A nanobody against a Mutator family transposase

The target was a Mutator family transposase from Lactobacillales, possibly a single domain of it: MPQENNASWSTLLDKLQNQGIQQVSLVVTDGFKGLEQIISQAYPLAKQQCCLIHISRNLASKVKRADRAVILGQFKMIYRAENLEMAVQALEDFLAEWKLKYRKVMESLEKTDNLLTFYQFPYQIWHSMYSTNLIESLNKEIKH

The starting nanobody, numbered sequentially along its chain: EVQLVESGGGLVQAGGSLRLSCVASGITLDDDLLAWYRQPPGNERDWVATISFAYRKYADSVKGRFTVSRDNAKNTLYLQMNSLEPEDTATYYCWDEDARIWGQGTLVTVSS

Every structure and binding outcome here was predicted by computer, not measured.

1. We began with D31W/R100M. In the nanobody's CDR1, D31 hydrogen-bonded through its backbone to target K76, while R100 in CDR3 hydrogen-bonded to and lay against target Y123. Predicted binding went down sharply, and the model could not place the mutant reliably. Losing the arginine's hydrogen bond or adding tryptophan's bulk could have been responsible.

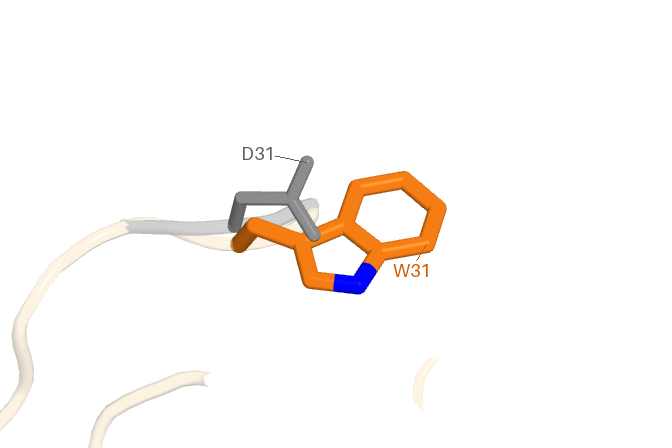
D31W is overlaid on the earlier pose, old side chain gray and new one orange, with no target residue (blue in these close-ups) near enough to draw. In every panel, a dashed line is a polar contact in that particular model; only those that persist from model to model count as bonds in the text.

2. Next came L33Y/T50Y. L33 in CDR1 rested against target K76, M77 and R80, and T50 in CDR2 touched M77. This mutant was predicted to bind far more loosely than the current lead, with no dependable binding geometry. Two large rings probably overcrowded the space around target M77.

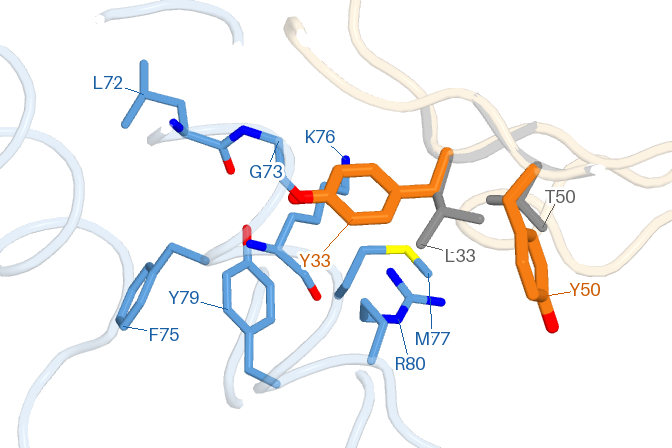
L33Y/T50Y is overlaid on the earlier pose, near target K76, M77 and R80.

3. In F53M/E97Q, the CDR2 phenylalanine had covered target A69, L72, G73 and K76, and the CDR3 glutamate had formed a salt bridge and a backbone hydrogen bond with target R80. The outcome was a large loss in predicted engagement, and no clear complex emerged. Methionine lacks a flat ring and glutamine lacks a charge, but their effects could not be separated.

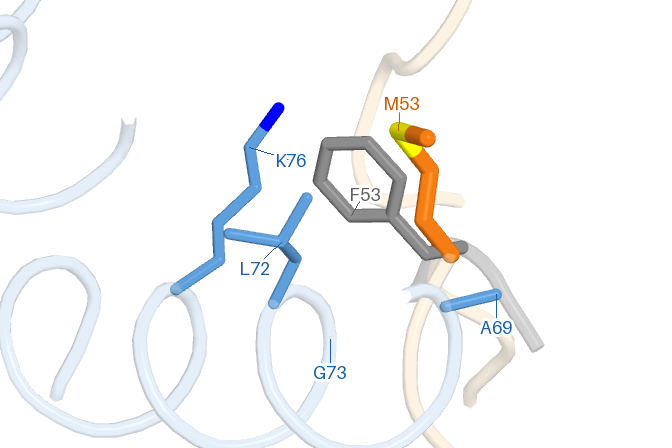
F53M is overlaid on the earlier pose, beside target A69, L72, G73 and K76.

4. D32S/L33S changed neighbors in CDR1, where D32 only grazed target K76 and L33 met K76, M77 and R80. Computed binding fell steeply, leaving the mutant's placement uncertain. A small, polar serine at 33 probably could not cover the methionine and the greasy stems of the lysine and arginine.

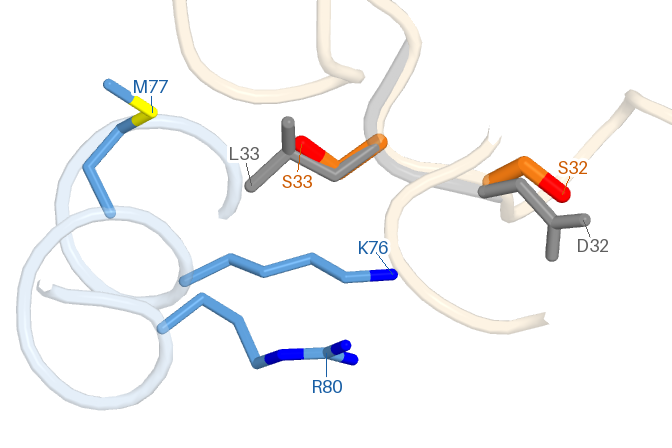
D32S/L33S is overlaid on the earlier pose, facing target K76, M77 and R80.

5. We then came to S52F/Y55L in CDR2. S52 hydrogen-bonded to the backbone of target G73 and touched G73 and M77, while Y55 lay over G73, Q74 and M77. The result was a much looser predicted binder, without a trustworthy pose. Phenylalanine may have been too large so close to the target helix, and leucine offered less surface than tyrosine.

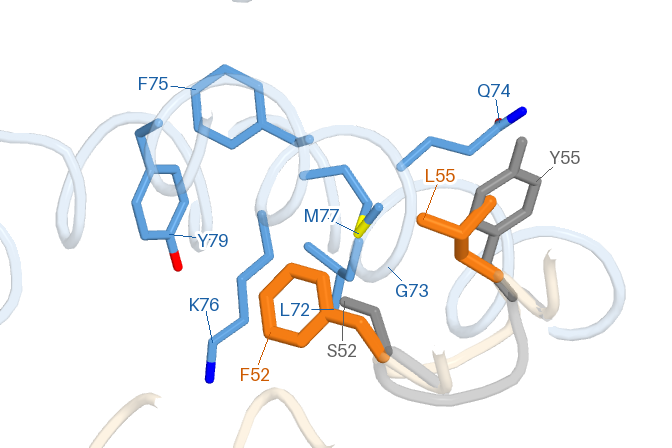
S52F/Y55L is overlaid on the earlier pose, along target G73, Q74, K76 and M77.

6. S52T/A54V altered the same serine along with A54, which touched target A69 and shared a backbone-to-backbone hydrogen bond with it. Predicted engagement suffered badly, and the model found no convincing arrangement. Threonine kept a hydroxyl and added little bulk, so one possibility was that the branched valine at 54 disturbed the close backbone approach.

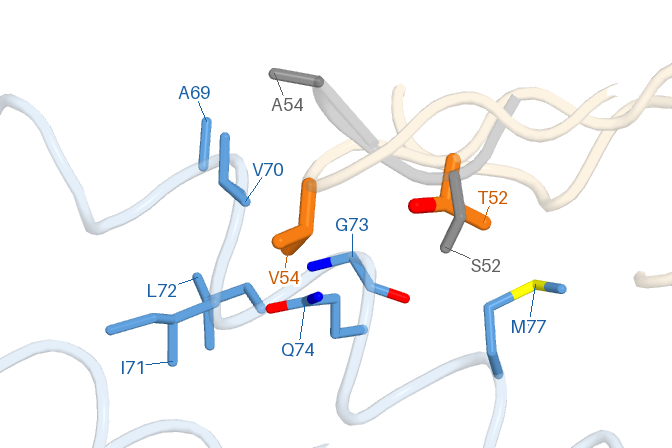
S52T/A54V is overlaid on the earlier pose, near target A69, V70, G73 and M77.

7. E97V/D98E addressed the CDR3 acids: E97 paired with target R80, and D98 with both K76 and R80. Predicted binding stayed about where it was, so the current lead was retained. V97 hardly reached R80, but E98 kept the salt bridges and also leaned on R80. Nanobody Y55 gained contact with target V70, while L33 lost K76. The acid at 97 seemed dispensable, at least with glutamate next door.

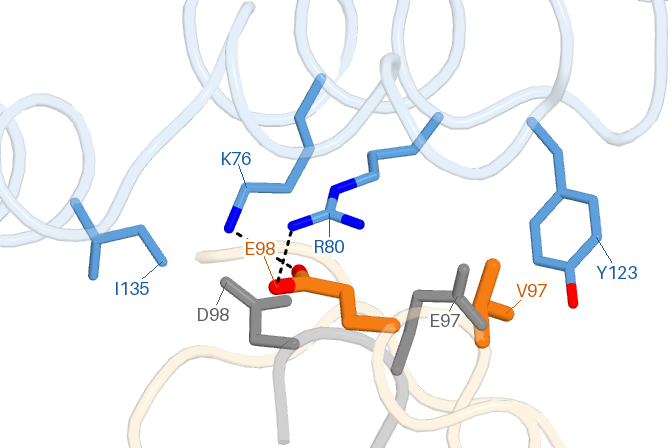
E97V/D98E is shown with target K76, R80, Y123 and I135.

8. D31F/F53Q put a ring at 31, whose backbone bonded to target K76, and removed the ring at 53, which covered A69, L72, G73 and K76. The mutant was expected to bind far more loosely than the current lead, and its position was unresolved. Glutamine was probably a poor cover for that largely nonpolar patch, though F31 may also have hurt.

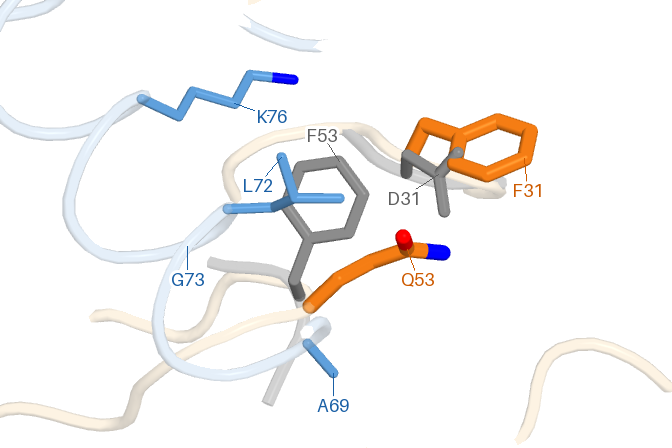
D31F/F53Q is overlaid on the earlier pose, with target A69, L72, G73 and K76.

9. A54V/R100D changed the alanine against target A69 and the arginine against target Y123. The outcome was a severe predicted loss, with no reliable complex. Both positions had now appeared in two unsuccessful pairs, so crowding at 54 and losing the arginine remained equally plausible causes.

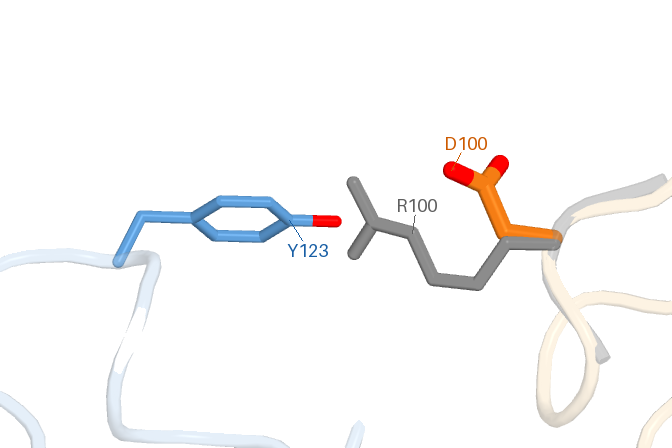
R100D is overlaid on the earlier pose, next to target Y123.

10. In D30E/A54G, the CDR1 aspartate had no consistent contact with the target, and the alanine was the one bonded to target A69. Predicted binding went up, and this mutant became the current lead. E30 likewise made no lasting contact, while G54 kept the backbone hydrogen bond and gave up the packing against A69. Glycine may have let the loop settle more comfortably, which would fit the valine results, but the gain belonged to the pair.

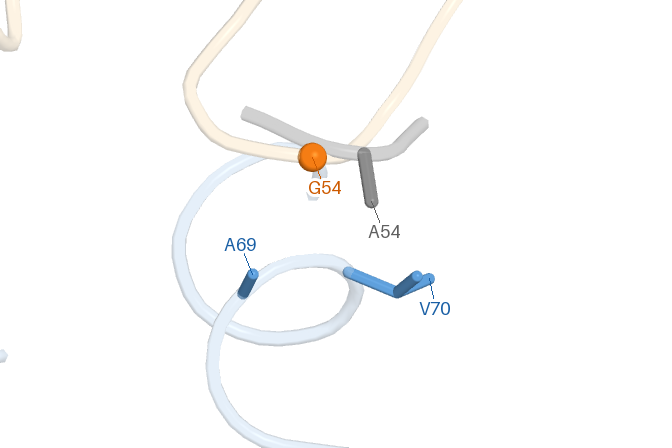
A54G is shown beside target A69 and V70.

11. L33I/F53Y was built on that design, changing the leucine over target K76, M77 and R80 and the ring over A69, L72, G73 and K76. It was predicted to bind more tightly and took over as the current lead. I33 kept the leucine's partners, and Y53 kept all but A69. Nanobody E97 stopped packing against target R80, as did R100 against target Y123. These contacts did not explain the gain, although both replacements preserved the general character of the side chain.

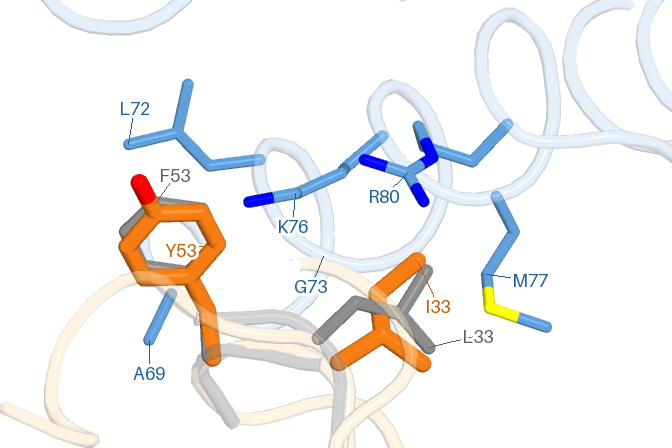
L33I/F53Y is shown against target A69, L72, G73, K76, M77 and R80.

12. D32Y/D98G replaced an aspartate that just brushed target K76 and another that formed salt bridges with K76 and R80. Predicted engagement dropped heavily, and no firm pose remained. Unlike the earlier glutamate, glycine at 98 could not pair with those positive charges, a likely cost alongside any from the bulk of Y32.

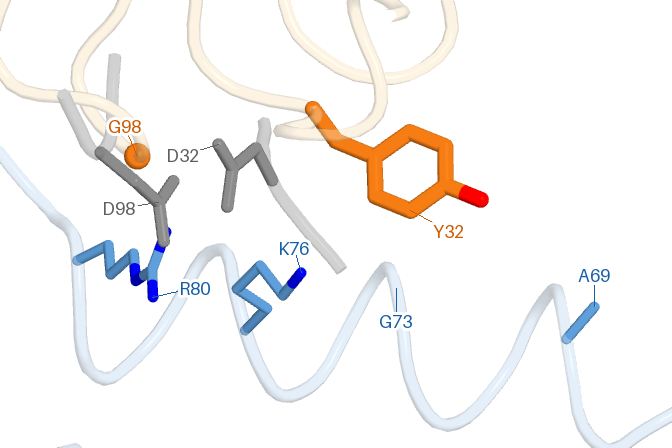
D32Y/D98G is shown with target A69, G73, K76 and R80.

13. With D31G/Y53T, we changed the residue whose backbone bonded to target K76 and the tyrosine lying on L72, G73 and K76. Computed binding went far down, and the model could not seat the mutant with confidence. Threonine, like methionine and glutamine, may have failed to stand in for a ring, though glycine could also have loosened CDR1.

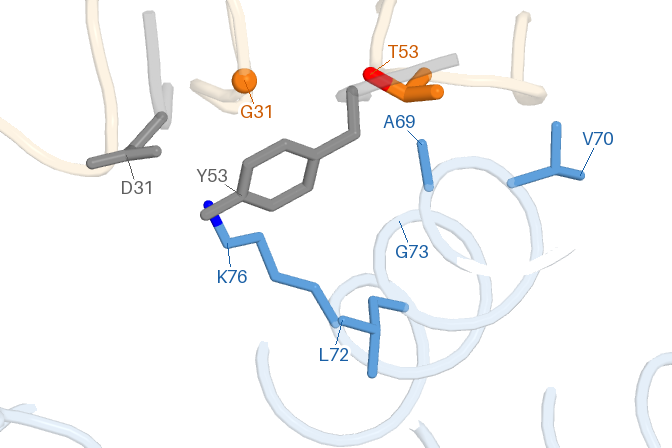
D31G/Y53T is shown with target A69, V70, L72, G73 and K76.

14. T28K/S52V combined a CDR1 position that had no regular target contact with the serine hydrogen-bonded to target G73. The mutant was a tighter predicted binder and became the current lead. K28 made no stable contact either. V52 gave up the hydrogen bond but nestled against G73, K76 and M77, while nanobody Y53 lost touch with K76. Compact nonpolar packing may have suited this spot, though K28 could have contributed. Since threonine is similar in shape, this also pointed toward A54V as the trouble in S52T/A54V.

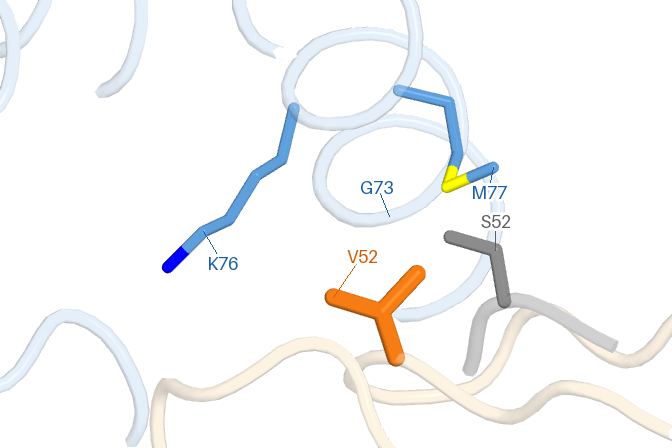
S52V is shown against target G73, K76 and M77.

15. E97W/D98Q replaced the acids that, in the current lead, formed salt bridges with target R80 and K76, respectively. The outcome was a large predicted loss, and the mutant was set aside. W97 lay against target M77 and Q98 against R80, but the salt bridges were gone. Packing apparently could not substitute for charge pairing here.

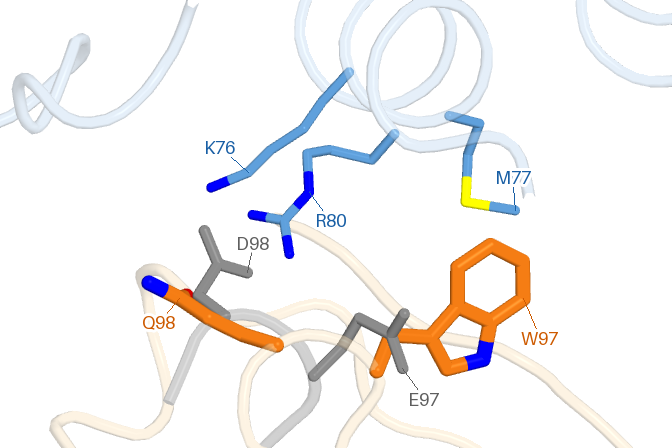
E97W/D98Q is shown with target K76, M77 and R80.

The best design came from mutant 14 and carried T28K/D30E/L33I/S52V/F53Y/A54G: EVQLVESGGGLVQAGGSLRLSCVASGIKLEDDILAWYRQPPGNERDWVATIVYGYRKYADSVKGRFTVSRDNAKNTLYLQMNSLEPEDTATYYCWDEDARIWGQGTLVTVSS

It was predicted to bind far better than the starting nanobody, with moderate confidence in the interface. Its final model also showed contacts not noted along the way. Nanobody E30 and D31 hydrogen-bonded to target S137, E30 touched N139, and D31 bonded to the backbone of L138. Nanobody Y53 reached target L138 and I142 and again touched A69.

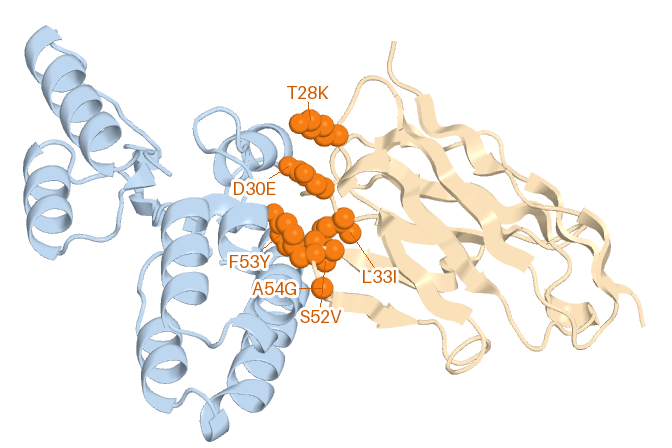
The whole final complex is shown with the target pale blue, the nanobody pale orange and the side chains that differ from the start as orange spheres.

So what did this target want? The predictions favored close, mostly nonpolar packing along its helical stretch from A69 to R80. On the nanobody, that meant isoleucine at 33, a compact valine at 52, an aromatic ring at 53, and glycine at 54 with its backbone against target A69, supported by the original T50 and Y55 around target M77. They also favored an acid at 98 for target K76, while the acid at 97, facing R80, appeared more negotiable. E30 and D31 supplied polar contacts near target S137.

The predictions disfavored large rings at 33, 50 or 52, serine at 33, valine at 54, losing the ring at 53, and removing the charge at 98. No mutant that altered D31, D32 or R100 fared well either. Because every replacement came with a partner, these preferences remained inferences from pairs.